Biochemist: This site mixes greasy helix and strand side chains with acidic loops and exposed backbone. How does a nanobody satisfy both kinds of surface? The target is a nuclear transport factor 2 family protein from Actinomycetes.

Target: MSYADLIHRFIDAINDTDAVRRRATIEEILTPDCTYTDPEIAVEGHDALDRAFAALQQRIPPGFRFGLTAPVDAHHHQARFFWRFGDPEAGTPAATGSDVAVFADGRIRHLYAFFDAANS

Starting nanobody: QVQLQESGGGLVQPGGSLRLSCAASGFTINIRNMYWVRQAPEKGLEWVSTIRLLSDKTYYKDSVKGRFTVSRDNAKNTLYLQMNSLKPEDAAQYYCAAVRLRGLGITFYRGQGTQVTVSS

Predicted complex (target, then binder):
Amino acid sequence: MSYADLIHRFIDAINDTDAVRRRATIEEILTPDCTYTDPEIAVEGHDALDRAFAALQQRIPPGFRFGLTAPVDAHHHQARFFWRFGDPEAGTPAATGSDVAVFADGRIRHLYAFFDAANS
Amino acid sequence: QVQLQESGGGLVQPGGSLRLSCAASGFTINIRNMYWVRQAPEKGLEWVSTIRLLSDKTYYKDSVKGRFTVSRDNAKNTLYLQMNSLKPEDAAQYYCAAVRLRGLGITFYRGQGTQVTVSS
Repeated sequence: MSYADLIHRFIDAINDTDAVRRRATIEEILTPDCTYTDPEIAVEGHDALDRAFAALQQRIPPGFRFGLTAPVDAHHHQARFFWRFGDPEAGTPAATGSDVAVFADGRIRHLYAFFDAANS
Repeated sequence: QVQLQESGGGLVQPGGSLRLSCAASGFTINIRNMYWVRQAPEKGLEWVSTIRLLSDKTYYKDSVKGRFTVSRDNAKNTLYLQMNSLKPEDAAQYYCAAVRLRGLGITFYRGQGTQVTVSS
């Protein structure tokens, strides 16, 4: 599975409302010691990440989702990707941002998320 | 504290018009994308219209395009939805909304809504 495929699967997991399928994807694509950090939270491990995604899904308006806005930019064992969040039919996103991912053992180990200031 | 309060709903005949208002407090509506969404009985929340931050660019669901007009009055911090040529399928509870996303912690602001009923 390429680094780009792992990032696409990560976007699928954050959008996935099926708790069993989401957890299986997390365990497949992220290392057991994975971390995720954004401006408001920092979590470690599959359990904490899955709980954070579940909590997010409880608050998202129906039809709002994350999507990649450009090809994944990967080299060595890292990648940068850009995303939008919102209703795809709405014509403009509610938020945009970017992440840096660090890979180990064919999986995502670390994610660092940044949100664009114009959407805060 | 962010608060949104919708008003202007009511009962109209097919082909009639209504103008909804949304008074906002706790933030300046010009610096956020503002949305109109609606919910009919036994249906999910549906996006209707968007007005883009810092501009007059507007977006509409295809089924309302040409009939509905979103606008805002920055001096009154108020969002409007002019609804013309109303159809029975437009009957719903209407909400204005804003989204704040600064990580996996999302806030979806909306008011209590205002009921639009179209007699058949």

Structural biologist: Every structure and outcome here is a computed prediction, with nothing measured at the bench. Numbering is sequential along each chain, not by antibody convention, and all mutations are in the binder.

Biochemist: We begin with aspartate in place of Asn33, which hydrogen-bonds from CDR1 to the backbone of target Pro93. How does binding change?

Structural biologist: It erodes predicted binding, and no reliable pose emerges. Aspartate probably cannot stand in for the amide as a hydrogen-bond donor.

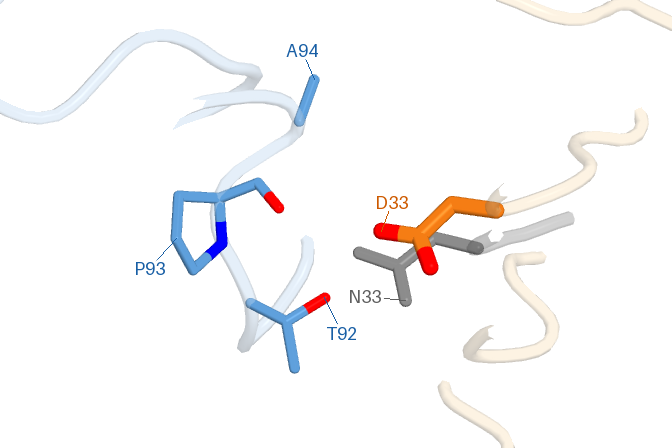
Aspartate (orange) in place of Asn33 (gray), with target Thr92, Pro93 and Ala94 in blue. Each close-up shows one of several predicted models, with close polar atoms joined by dashes; the text follows the consensus of the predictions, so the two can differ.

Biochemist: In CDR3, Leu104 contacts target Ile14, Tyr36, Ile41 and Phe53, with backbone bonds to Asp38 and Arg59. How does tyrosine in its place compare?

Structural biologist: It is predicted to bind far more weakly than the start. Its placement is uncertain, but the ring may be too large for this pocket.

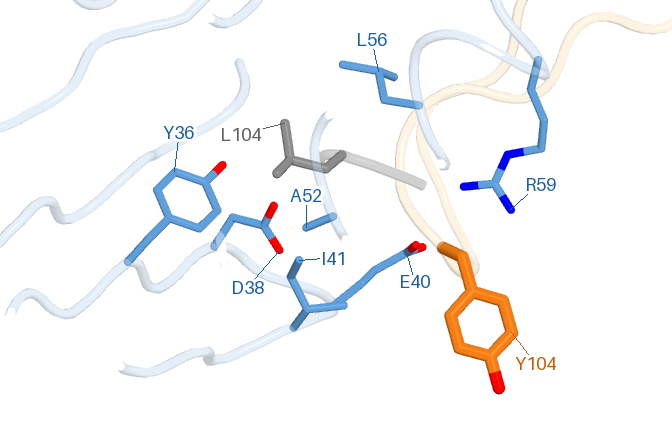
Tyrosine in place of Leu104, overlaid on the earlier pose near target Tyr36 and Ile41.

Biochemist: Is isoleucine in place of that Leu104 an upgrade, together with serine in place of Arg102, which rests against target Glu40?

Structural biologist: No, a large predicted downgrade, without a dependable pose. Altered branching or lost positive charge could each be responsible.

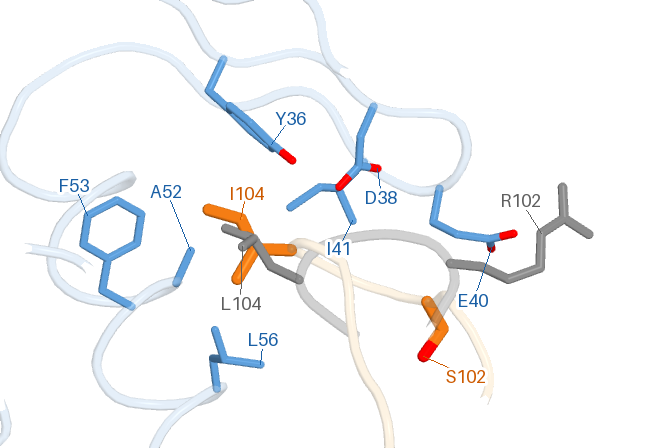
Isoleucine in place of Leu104 and serine in place of Arg102, near target Tyr36 and Glu40.

Biochemist: Gly103 in CDR3 grazes target Asp38 and Phe115. What does asparagine in its place do to engagement?

Structural biologist: Much weaker engagement is expected, with no settled arrangement. The loop may need glycine's small size or backbone freedom.

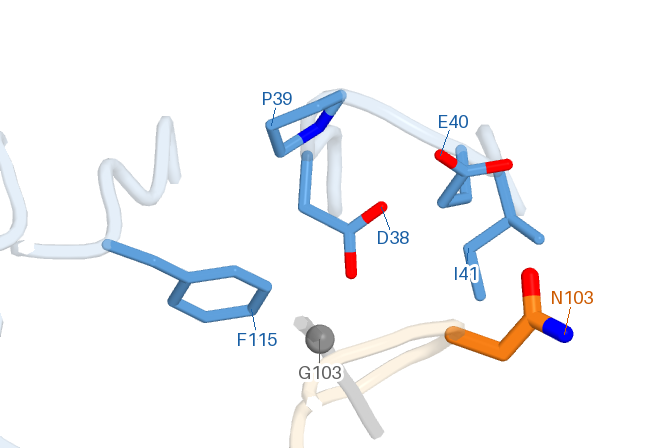
Asparagine in place of Gly103, near target Asp38 and Phe115.

Biochemist: Ile106 in CDR3 meets target Leu56, Arg59, Ile60 and Phe85, and its backbone bonds to Arg59. Is tryptophan in its place an improvement?

Structural biologist: No, a predicted regression. The docking becomes uncertain, perhaps because indole fits this hydrophobic patch poorly.

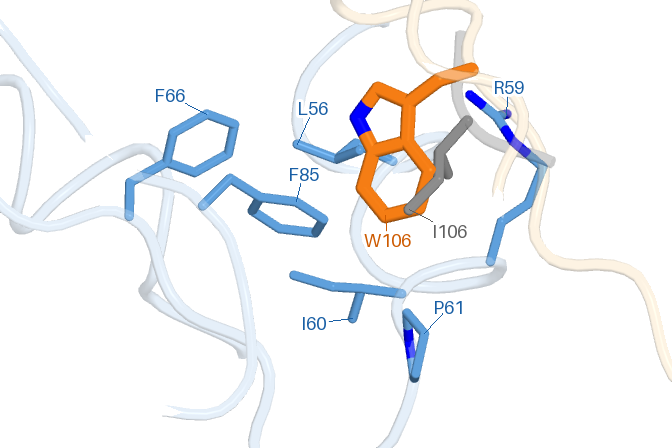
Tryptophan in place of Ile106, near target Leu56, Ile60 and Phe85.

Biochemist: Its neighbour Gly105 only brushes target Glu40 and Arg59. What does isoleucine in its place do?

Structural biologist: It boosts predicted binding and becomes the running best. Ile105 lies against target Glu40, plausibly burying more surface. That glutamate's salt bridge passes from binder Arg100 to Arg102. Binder Thr50 gains a bond to the backbone of target Ala90, while Leu104 loses target Ile14.

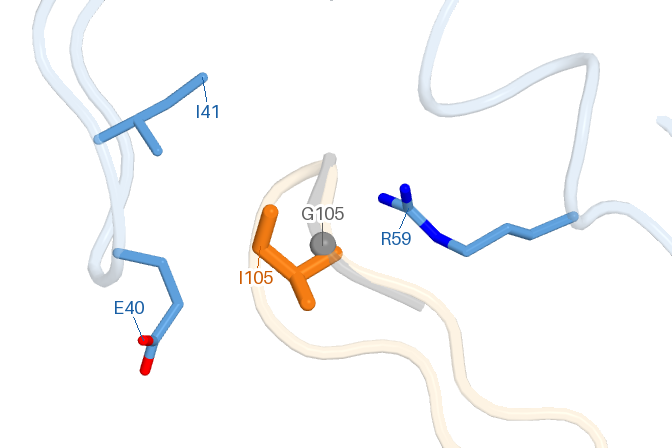
Isoleucine in place of Gly105, near target Glu40, Ile41 and Arg59.

Biochemist: Binder Arg100 now skims target Ser120, and Gly103 skims target Asp38 to Glu40 and Phe115. How does glycine in place of Arg100, with tyrosine in place of Gly103, compare?

Structural biologist: Modelled binding is far weaker than the running best's, with no trustworthy pose. Crowding at 103 would fit the asparagine result, though losing arginine may contribute.

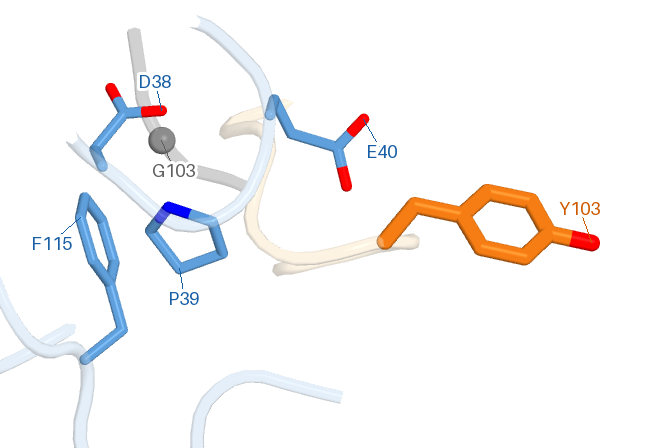
Tyrosine in place of Gly103, overlaid on the earlier pose near target Asp38 and Phe115.

Biochemist: Asp56 in CDR2 has no lasting target contact. Is glycine in its place an upgrade?

Structural biologist: Yes, a large predicted upgrade, and it is carried forward. Gly56 has no steady partner either, although binder Arg32 gains a hydrogen bond to target Thr96. The effect may be indirect, through loop shape or removal of charge near an acidic target.

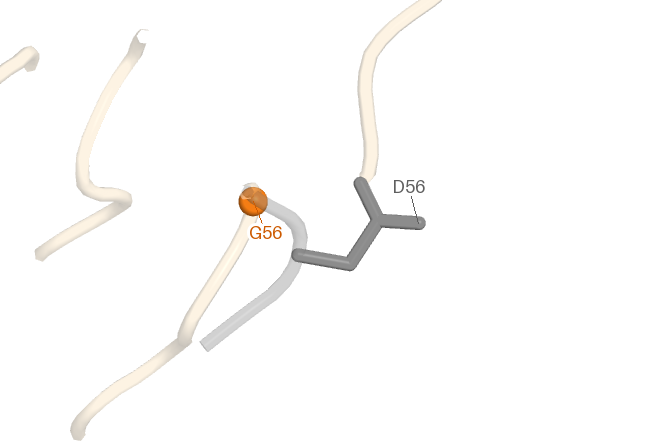
Glycine in place of Asp56, with no target residue close enough to draw.

Biochemist: What follows from tryptophan in place of Thr50, the CDR2 residue bonded to target Ala90?

Structural biologist: Much weaker engagement is predicted. Tryptophan reaches target Phe64 and Asp87, but the pose shifts, probably to accommodate its bulk. Binder Arg32, Asn33 and Trp47 lose their links to target Thr96, Pro93 and Glu89, respectively.

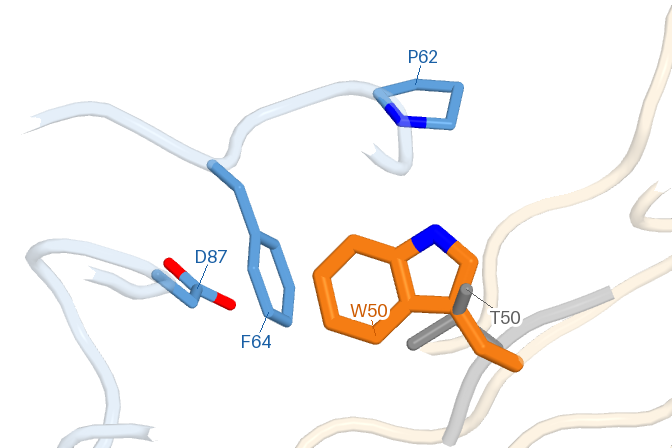
Tryptophan in place of Thr50 near target Phe64 and Asp87, with the old binder overlaid on the new pose.

Biochemist: Leu54 in CDR2 touches target Asn119, and Val99 in CDR3 touches target Phe64. Is threonine in place of Leu54, with methionine in place of Val99, an improvement?

Structural biologist: No, a large computed regression. Thr54 loses steady contact, while Met99 spreads across target Pro61, Phe64 and Phe85. Broader contact need not mean better fit, but neither mutation can be blamed alone.

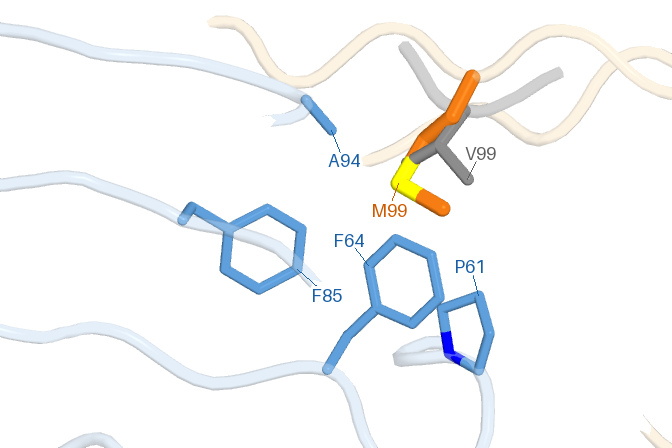
Methionine in place of Val99, near target Pro61, Phe64 and Phe85.

Biochemist: Arg52 in CDR2 lightly touches target Thr92, Pro93 and Asn119. How does glutamate in its place change binding?

Structural biologist: It erodes modelled binding. Glu52 nestles against target Thr92 and hydrogen-bonds to it, but binder Arg32 loses its bond to target Thr96. Added negative charge may suit this acidic target poorly.

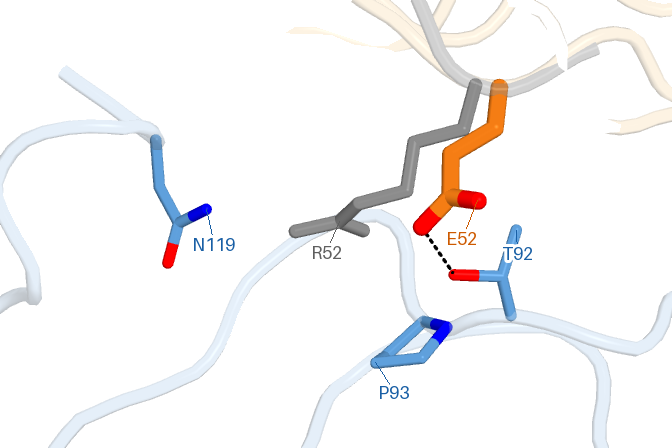
Glutamate in place of Arg52, near target Thr92, Pro93 and Asn119.

Biochemist: This round puts threonine in place of both Leu54, beside target Asn119, and Leu104, against target Tyr36, Ile41 and Phe53. How does it compare?

Structural biologist: It is expected to bind more weakly than the running best. Thr54 keeps its partner, while Thr104 trades target Phe53 for Leu56. Binder Arg52 and Val99 gain target Ser120 and Pro61, respectively. A hydroxyl in the greasy pocket may cost more than those gains, though the mutations are not separated.

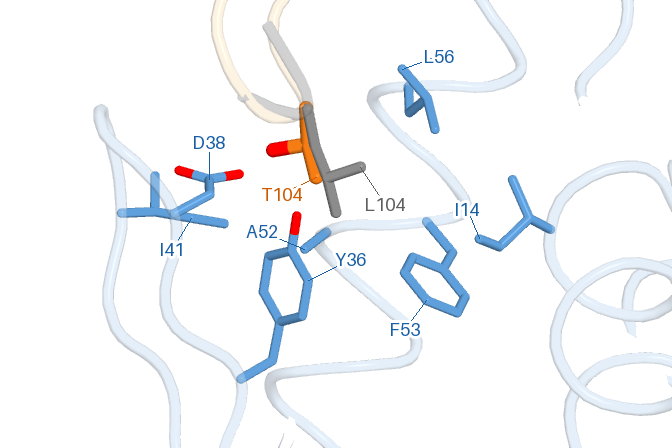
Threonine in place of Leu104, near target Tyr36, Ile41, Phe53 and Leu56.

Biochemist: Leu101 in CDR3 contacts target Phe66, Phe85, Ala95 and Phe115. Is valine in its place an upgrade, alongside serine in place of Leu54, still against target Asn119?

Structural biologist: Yes, a predicted upgrade, and both are kept. Ser54 hardly reaches its partner. Val101 gives up target Phe66, while binder Leu104 gains both it and target Ile14. Binder Ile106 stops leaning on target Arg59. The smaller valine may let CDR3 settle differently, but serine could share the credit.

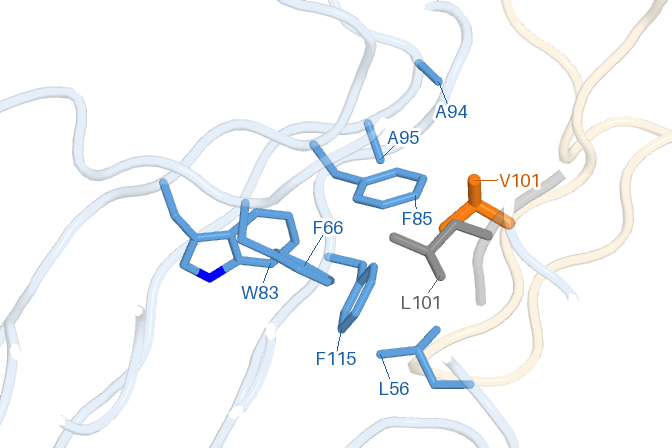
Valine in place of Leu101, near target Phe66, Phe85, Ala95 and Phe115.

Biochemist: Tyr35 in CDR1 lies against target Phe64. What would leucine in its place mean for engagement?

Structural biologist: Probably weaker engagement, by the prediction. Leucine makes no lasting contact, suggesting that the ring's reach matters.

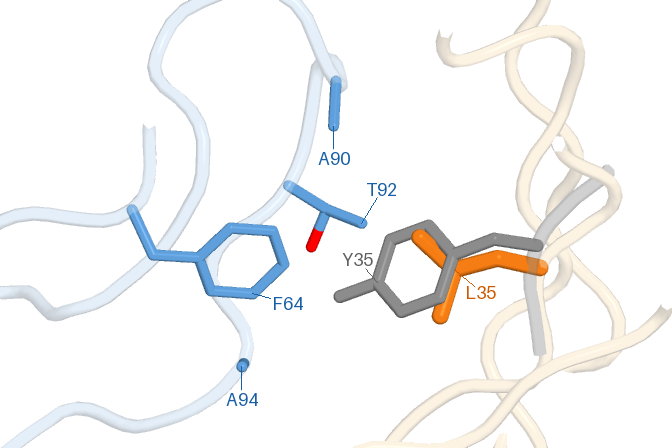
Leucine in place of Tyr35, near target Phe64.

Biochemist: Tyr59 in CDR2 covers target Gly91 and Thr92. Is leucine in its place an improvement?

Structural biologist: No, a large predicted regression. Leucine merely grazes target Ala90 and Gly91, while binder Asn33 loses target Pro93 and Leu104 loses target Phe66. A flat ring may brace this target loop better.

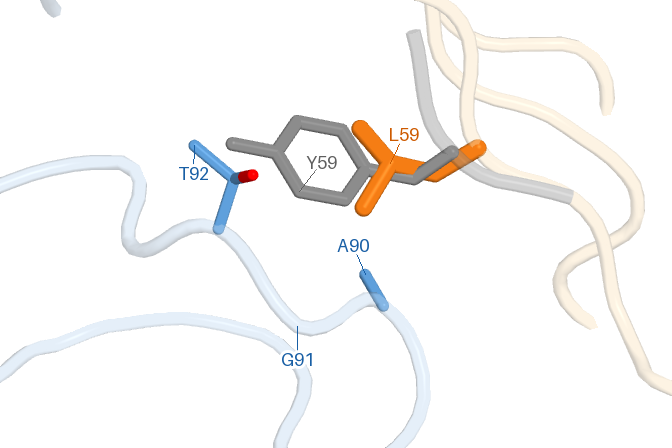
Leucine in place of Tyr59, near target Ala90, Gly91 and Thr92.

Biochemist: What about leucine in place of Asn33, bonded to target Pro93, with phenylalanine in place of Gly103, which skirts target Asp38 to Glu40 and Phe115?

Structural biologist: The pair sharply erodes predicted binding and leaves no convincing pose. A lost hydrogen bond and a crowded turn are both plausible causes.

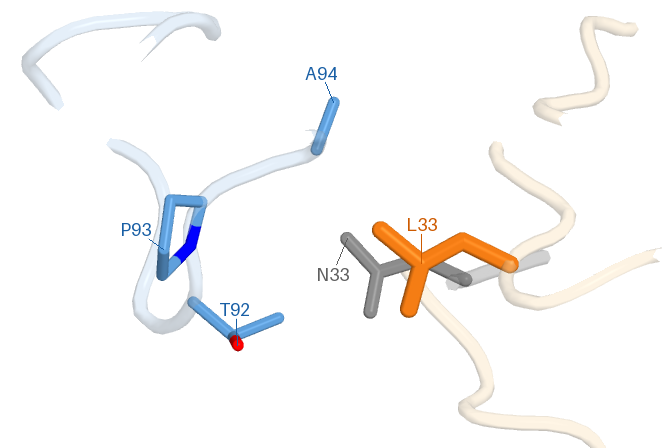
Leucine in place of Asn33, near target Thr92, Pro93 and Ala94.

Biochemist: Binder Arg52 now bonds to the backbone of target Ala118, and Ile106 contacts target Leu56, Ile60 and Phe85. How does tryptophan in place of both compare?

Structural biologist: It is predicted to bind far more weakly than the running best. Trp106 keeps those neighbours but loses the backbone bond to target Arg59. Trp52 meets target Phe64, Ala90, Thr92, Pro93 and Ala94. The pose shifts, creating contacts elsewhere but separating binder Asn33, Tyr35 and Trp47 from target Pro93, Phe64 and Glu89. The combined bulk probably displaces the nanobody.

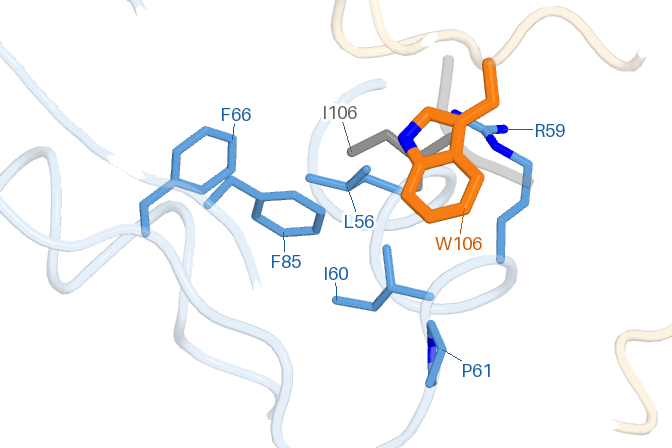
Tryptophan in place of Ile106, near target Leu56, Arg59, Ile60 and Phe85.

Biochemist: Which design ranks highest overall?

Structural biologist: The one with Ser54, Gly56, Val101 and Ile105, predicted to bind far better than the start, through a confidently modelled interface.

Its sequence: QVQLQESGGGLVQPGGSLRLSCAASGFTINIRNMYWVRQAPEKGLEWVSTIRLSSGKTYYKDSVKGRFTVSRDNAKNTLYLQMNSLKPEDAAQYYCAAVRVRGLIITFYRGQGTQVTVSS

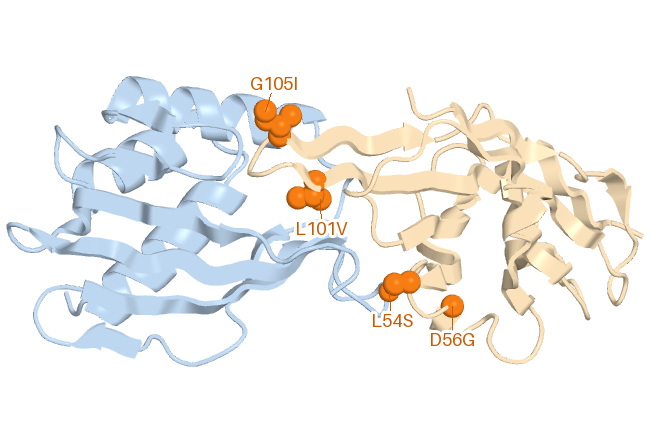
The final complex, with the target pale blue, the binder pale orange and side chains that differ from the start as orange spheres.

Biochemist: So what does this target want from a binder?

Structural biologist: The predictions favor an aliphatic CDR3: Val101 against target Phe85 and Phe115, Leu104 among target Tyr36, Phe53 and Phe66, Ile105 over target Glu40 and Ile41, and Ile106 against target Leu56 and Ile60. That loop keeps Gly103, makes backbone bonds to target Asp38 and Arg59, and pairs its Arg102 with target Glu40.

Around it, they favor rings at binder Tyr35 and Tyr59, hydrogen bonds from Arg32, Asn33, Thr50 and Arg52, and small residues at 54 and 56, although serine at 54 appears only alongside Val101. They disfavor acidic side chains at binder positions 33, 52 and 56, large rings at 50, 104 and 106, and every replacement tried for Gly103.